# An antibody Fv against a fish ubiquitin-like domain

This site, on a ubiquitin-like domain-containing protein from Percomorphaceae, is mostly charged and polar, with little exposed hydrocarbon. Its helices carry glutamates, glutamines and lysines, and an acidic loop lies alongside. An antibody has to cover the few greasy spots without stranding the polar groups around them.

Target sequence: MGKIYQVVVHGLRGEKMIIDLCNTEEQMQKMTVLQLKEKIAQRLPESAGEESLRLIFTDKMLDEDSKLLSEYGIQNLSVIHMVIKVPGGLQMSPQPSAL

Starting Fv: VH: EVQLVESGGGLIQPGGSLRLSCVVSGFTVSKSLISWIRQAPGKGLEWVSVIWSEGNTNYADSVKGRFTISRDSSQNTLYLQMNSLRAEDTAVYYCARLFLARPAWGQGTLVTVSS VL: DIQMTQSPSPLSASVGDRVTITCQASQDISTNLNWYQQKPGKAPKLLIHDASSLQAGVPSRFSGSGSGTDFTFTISSLQPEDIATYYCQQRDGLTITFGGGTKVEIK

The predicted pose of the binder on its target:
């Protein structure tokens, strides 16, 4: 029986999502930034695409999609801050109804 | 609206070269994971190459050293340079965005490698 | 290299039948498996991502299950418009591999 690896995603208005990633340490060590973005985007409205999604862990922007989450030091239950870039440069959190 | 439109396919002799283009609209080519996937007539899908948003590339072993994926952000276009073509490279070539939350495929362009 | 073994191929069934397609990975890929439908002359269409999650707009008669190495794709009641070839596809980390495909035909 494997552990369920998760991260907690925080929006700008205090919105929280728990995102299930995988259930083995081997898979967690191979999880990419792209895969995290895909899992988050599935919970968002269609207008919030990959290029509008900004993820931050501690003081680092997750801007290299092929890089592993472990290379950023992301672990089970790590907190990821999420900002959605909208046209014109304003940033907005996702709406709760997007779930 | 998201569109991917492939072009540049045609008939070429073994050993020749072709460059395929994929013109993208509705998203930025340099901000997404985009791949070339091919399908020989009557056969299954075969992944060919991918370029990551940060610019890293990967290739299938069958094309490594002969094919080069690239992009031009100013034209919002993905390319596949195919050199030293072989009969087994005959296929419909698709470009596809493999972002699973927002997938998109082109309709393909046919490459025929034959004497 | 992760090999994807898909069965059966081909598959014949009647309208209304339950259709089951299996896919086996050569190593643990967790739930990093997708199912595509391809109709003749058309580009593939993603139906199911991450083993069991249905894409928007895909009819509920399609479903998927599994994790690790063994995966199942099911059409609960085959319809005439479901005549197509179905592919599994792994994307575990940086690698991509398709199964050999299952052509579904109406008897």
């Amino acid at each position: 029986m494997g552990k369920i690896y998760q991260v907690v995603v925080h929006g700008l208005r205090g919105e929280k999502m728990i995102i299930d990633l995988c259930n083995t340490e081997e898979q967690m060590q191979k999880m990419t930034v792209l895969q995290l973005k895909e899992k988050i985007a599935q919970r968002l409205p269609e207008s919030a695409g990959e290029e509008s999604l900004r993820l931050i862990f501690t003081d680092k922007m997750l801007d290299e999609d092929s890089k592993l989450l472990s290379e950023y030091g992301i672990q089970n239950l790590s907190v990821i801050h999420m900002v959605i870039k909208v046209p014109g440069g304003l940033q907005m959190s996702p709406q709760p109804s997007a779930l | 609206e998201v569109q991917l439109v492939e072009s540049g396919g045609g008939l070429i002799q073994p050993g020749g070269s072709l460059r395929l283009s994929c013109v993208v609209s509705g998203f930025t080519v340099s901000k997404s994971l985009i791949s070339w996937i091919r399908q020989a007539p009557g056969k299954g899908l075969e992944w060919v190459s991918v370029i990551w948003s940060e610019g890293n590339t990967n290739y299938a072993d069958s094309v490594k050293g002969r094919f080069t994926i690239s992009r031009d952000s100013s034209q919002n276009t993905l390319y596949l340079q195919m050199n030293s073509l072989r009969a087994e490279d005959t296929a419909v070539y698709y470009c596809a965005r493999l972002f699973l939350a927002r997938p998109a495929w082109g309709q393909g362009t046919l490459v025929t490698v034959s004497s | 290299d992760i090999q994807m073994t898909q069965s059966p191929s081909p598959l014949s069934a009647s309208v209304g039948d339950r259709v089951t397609i299996t896919c086996q990975a050569s190593q643990d890929i967790s739930t990093n498996l997708n199912w595509y439908q391809q109709k003749p002359g058309k580009a593939p269409k993603l139906l199911i991502h991450d083993a069991s999650s249905l894409q928007a707009g895909v009819p509920s008669r399609f479903s998927g299950s599994g994790s690790g190495t063994d995966f199942t794709f099911t059409i609960s009641s085959l319809q005439p418009e479901d005549i197509a070839t179905y592919y599994c596809q792994q994307r575990d980390g940086l690698t991509i591999t398709f199964g050999g495909g299952t052509k579904v035909e109406i008897k």

All structures and binding effects here are calculated in silico, not measured. Numbering is sequential along each chain. Antibody residues are marked heavy or light, and unmarked residues belong to the target. Each variant is compared with the parent sequence, the best design up to that point.

## CDR-H3 and CDR-L1 along the helices

With heavy W52→Y/F99→L/L100→V, predicted binding gets worse. Tyrosine keeps the tryptophan's contacts with L34, D65 and S66, so the visible change is in CDR-H3. Heavy F99 lies across L34, K37, E38, A41 and E50, whereas leucine reaches only E50, and the backbone hydrogen bond from heavy 100 moves from E38 to E50. The smaller side chains may let the loop slip, though the edits cannot be separated.

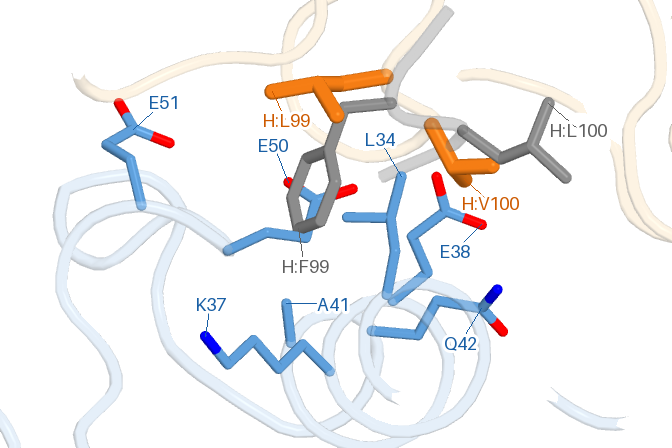
Heavy F99→L/L100→V near target L34, E38 and E50, with old side chains gray, new ones orange and target residues blue. Only one of the repeated predictions is pictured each time, with dashes for its possible hydrogen bonds; only those that persist from model to model count as bonds in the text.

Light N32→W/D92→I is predicted to make a poorer binder. The tryptophan trades a hydrogen bond to Q27 for contact with M31, Q35 and K39 and a bond to the L21 backbone. Isoleucine rests against Q27 and M31, but gives up the aspartate's bond to Q27 and salt bridge to K30. Heavy L100 also loses its backbone bond to E38, so the added surface perhaps fails to repay the polar losses.

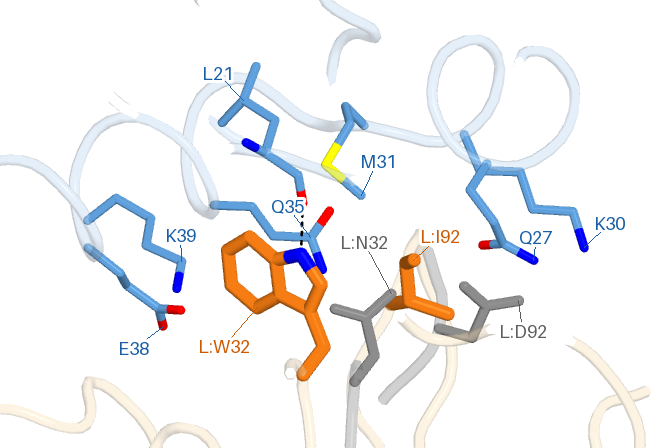
Light N32→W/D92→I beside target Q27, K30, M31, Q35 and K39.

Heavy F99→L with light S30→A/N32→W likely wins on predicted binding. Heavy L99 holds L34 and E50, and light A30 touches Q27 as the serine did. Light W32 lies against Q35 and K39, whose long side chains can support a flat ring. This time light D92 keeps its salt bridge, and light R91 gains a backbone bond to Q35. The tryptophan is a plausible contributor, though not isolated, and all three edits enter the parent sequence.

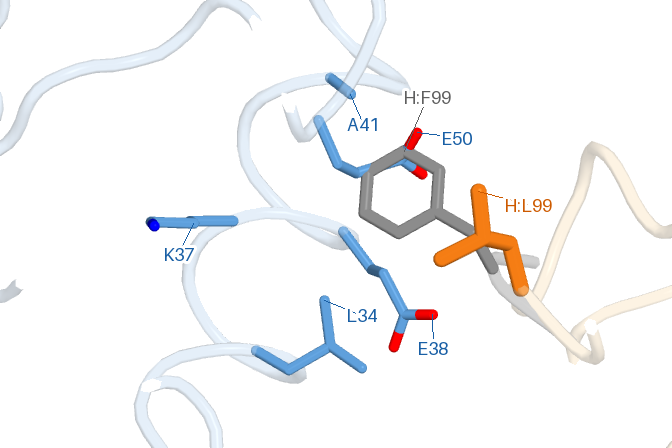
Heavy F99→L among target L34, K37, E38, A41 and E50.

## The heavy loops and the acidic patches

With heavy E54→D and light D28→E/I29→A, the modelled antibody appears to bind much less tightly. Heavy D54 keeps the hydrogen bonds to D65 and S66 but sits close to the like charge of E64. Light E28 loses a backbone bond to Q27 and approaches another acid, E26. Light I29 hardly meets the target, so trimming it may instead unsettle CDR-L1. The salt bridge from light D50 to K39 also disappears.

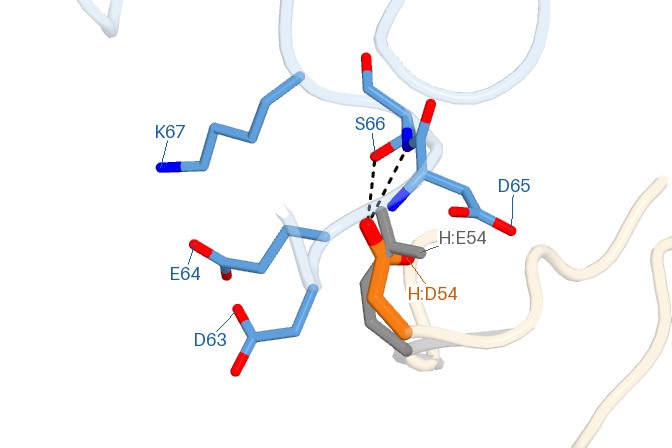
Heavy E54→D beside the target loop from D63 to K67.

Heavy W52→Y/L99→G produces much looser predicted binding. Tyrosine still meets L34 and S66 but loses D65, while glycine gives up L34 and only grazes E38 and E50. Both edits thin the cover around L34, and glycine probably makes CDR-H3 more flexible too.

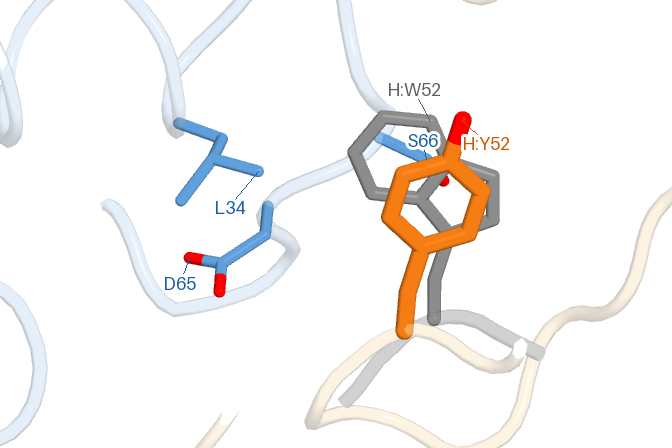
Heavy W52→Y against target L34, D65 and S66.

Heavy R102→G with light A30→D is expected to weaken the complex greatly. The arginine's salt bridge to E50 goes, and heavy L100 again switches its backbone bond from E38 to E50. Light D30 still touches Q27. Removing a positive charge while adding a negative one probably suits this acidic face badly.

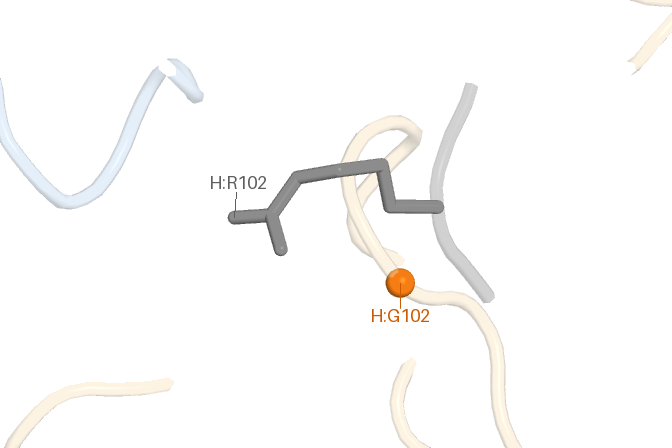
Heavy R102→G, with the old binder laid onto the new pose and no target residue close enough to draw.

For heavy W52→S with light Q27→T, predicted binding gets worse. Serine is too short to keep the indole's contacts with L34, D65 and S66. Light Q27 only brushes K30, and threonine makes no lasting contact, so the missing ring is the likelier cause.

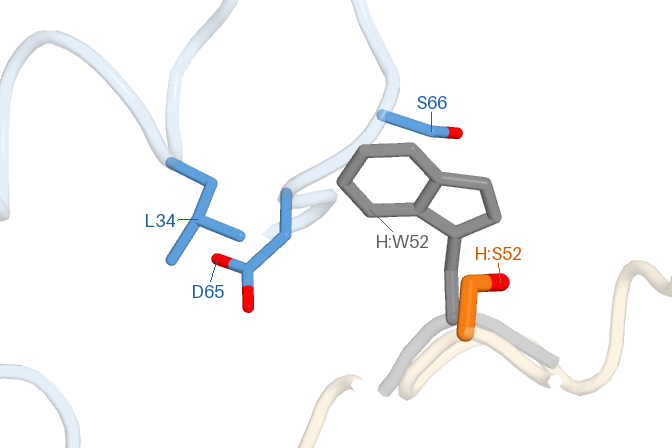
Heavy W52→S facing target L34, D65 and S66.

## CDR-L3 and its neighbours

Heavy L33→P with light R91→G is predicted to make a far poorer binder. The complex cannot be placed reliably, so only the parent's contacts are informative. There, heavy L33 touches L34, and light R91 forms a salt bridge with E38 and a backbone bond to Q35. Glycine cannot supply that charge, and proline may distort CDR-H1.

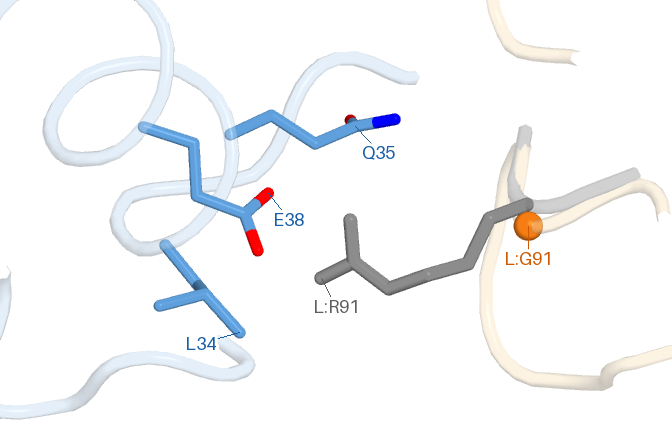
Light R91→G, laid onto the earlier design's pose, near target L34, Q35 and E38.

Heavy W52→M with light G93→Y likely loses heavily on predicted binding. Again no trustworthy arrangement emerges. Methionine replaces the broad ring that covers L34, D65 and S66 with a flexible chain. Light G93 just skims K30, T32 and Q35, and there may be no room for a tyrosine.

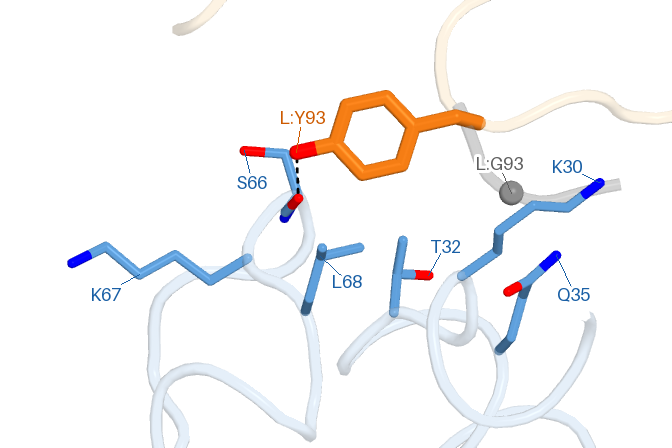
Light G93→Y near target K30, T32, Q35 and S66.

With heavy L99→F and light T31→R/L94→F, the modelled antibody appears to bind far less tightly. Its position is too uncertain to read contacts from. Light T31 sits at the edge of K39, where arginine could be repelled, and phenylalanine at light 94 may crowd T32 and S66. Heavy 99 accommodates phenylalanine in the starting design, which casts more suspicion on the light edits.

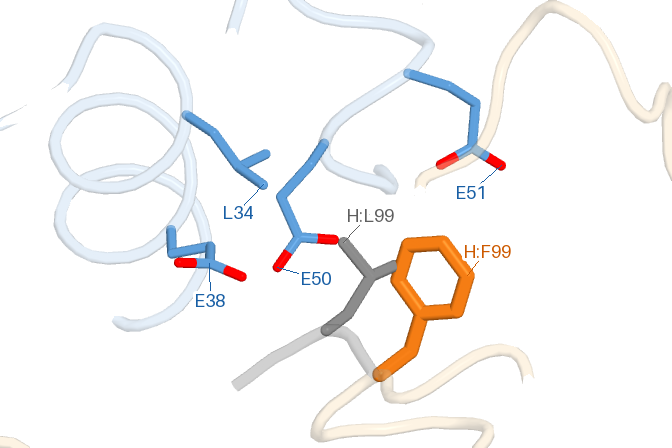
Heavy L99→F, laid onto the earlier design's pose, near target L34, E38, E50 and E51.

Light D92→I/L94→Q produces tighter predicted binding. Isoleucine gives up the salt bridge and the bond to Q27 but stays against K30. Glutamine exchanges the leucine's contacts with T32 and S66 for a hydrogen bond to the S66 backbone, a natural partner for an amide. Meanwhile light D28 bonds to Q27 through its side chain, and light W32 reaches E38. Since light D92→I also appears in an earlier loss, its value probably depends on its company. Both edits are carried forward.

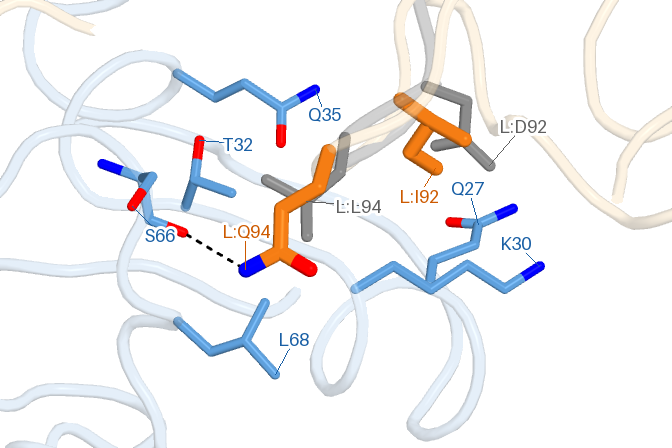
Light D92→I/L94→Q near target Q27, K30, T32 and S66.

Heavy L99→F with light D28→E is expected to weaken the complex markedly. Phenylalanine adds E38 and E50 to its contact with L34, but heavy L100 loses its backbone bond to E38. Light E28 keeps only a backbone bond to Q27, giving up the aspartate's side-chain bond there and its backbone bond to K30. Both variants carrying this glutamate fare badly, which suggests that the longer acid fits poorly.

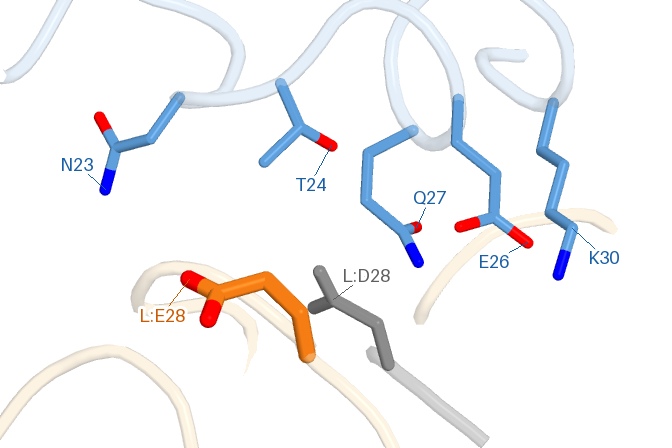
Light D28→E beside target N23, T24, E26, Q27 and K30.

## CDR-H2 at the acidic loop

For heavy E54→D/L99→F, predicted binding gets better. Aspartate keeps the hydrogen bonds to D65 and S66 without the glutamate's close approach to the charge of E64. Phenylalanine spans L34 and E50, heavy W52 gains T32, and light D28 shifts toward N23. Charge relief is tempting as an explanation, but the earlier heavy D54 did sit close to E64, so any relief depends on context. Both edits have otherwise lost alongside light D28→E, further implicating that change. The pair joins the parent sequence.

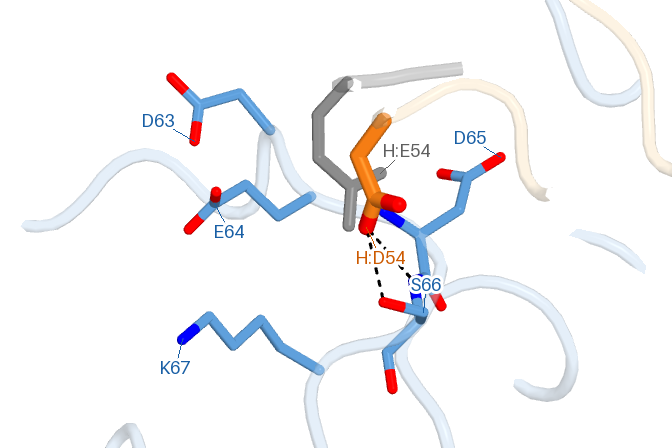
Heavy E54→D alongside target E64, D65 and S66.

Heavy D54→H with light D50→S/G93→K is predicted to make a much poorer binder. No dependable binding geometry is found. The edits remove the carboxylate bonded to the D65–S66 stretch, eliminate the salt bridge from light D50 to K39, and put a long cation where light G93 bonds to Q35 through its backbone. Any of these could be responsible.

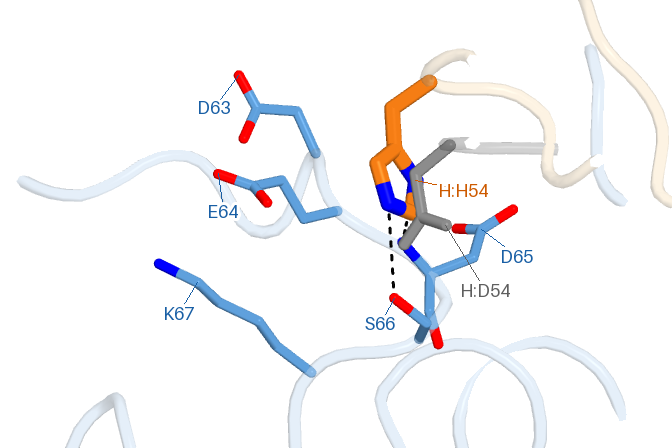
Heavy D54→H beside target residues D63 through K67.

Heavy D54→E with light G93→S likely loses by a wide margin on predicted binding. Glutamate keeps the loop hydrogen bonds but comes close to the like charge of D65. Serine bonds to the K30 backbone in place of the glycine's bond to Q35, and heavy R102 loses its salt bridge to E50. Earlier parents tolerate heavy E54, whereas every replacement of light G93 accompanies a large loss, hinting that the glycine matters.

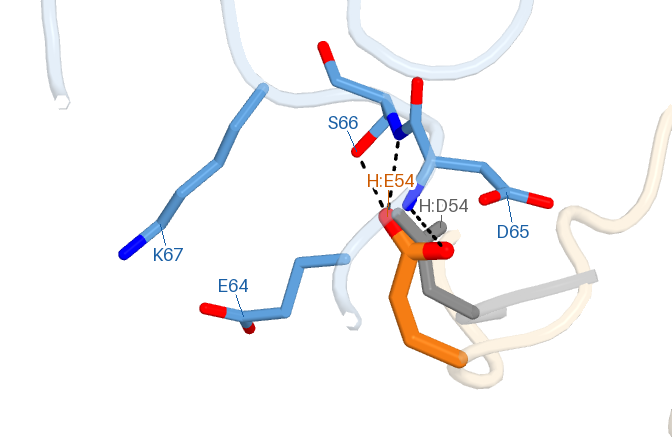
Heavy D54→E next to target E64, D65, S66 and K67.

## The whole interface

The best design is the one produced by heavy E54→D/L99→F. It differs from the start by heavy E54→D and light S30→A/N32→W/D92→I/L94→Q, with heavy 99 back at phenylalanine. Its modelled interface is confident, and it is predicted to bind far better than the starting Fv.

Final Fv: VH: EVQLVESGGGLIQPGGSLRLSCVVSGFTVSKSLISWIRQAPGKGLEWVSVIWSDGNTNYADSVKGRFTISRDSSQNTLYLQMNSLRAEDTAVYYCARLFLARPAWGQGTLVTVSS VL: DIQMTQSPSPLSASVGDRVTITCQASQDIATWLNWYQQKPGKAPKLLIHDASSLQAGVPSRFSGSGSGTDFTFTISSLQPEDIATYYCQQRIGQTITFGGGTKVEIK

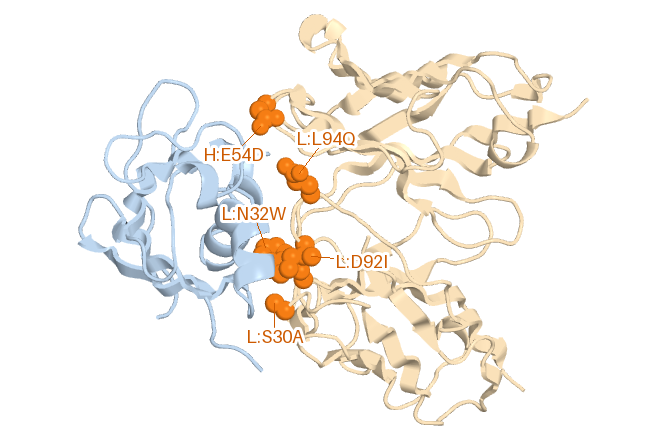
The final complex, with the target pale blue, the binder pale orange and side chains that differ from the start as orange spheres.

No edit is tested alone, so the preferences belong to combinations. The predictions favor hydrophobic cover over L34, from heavy L33, tryptophan at heavy 52, and phenylalanine or leucine at heavy 99. On the light side, they favor W32 across target M31, Q35 and K39, with a small A30 and a nonpolar I92 nearby.

Around these, they favor matched charges: light R91 for E38, heavy R102 for E50 and E51, and light D50 for K39. The target's D65–S66 stretch suits short hydrogen-bonding side chains at heavy 53, 54 and 56, with glutamine at light 94 reaching its backbone. The changes to avoid are shrinking heavy W52, putting glycine at heavy 99, stripping either arginine, lengthening light D28 to glutamate, and adding a side chain at light G93.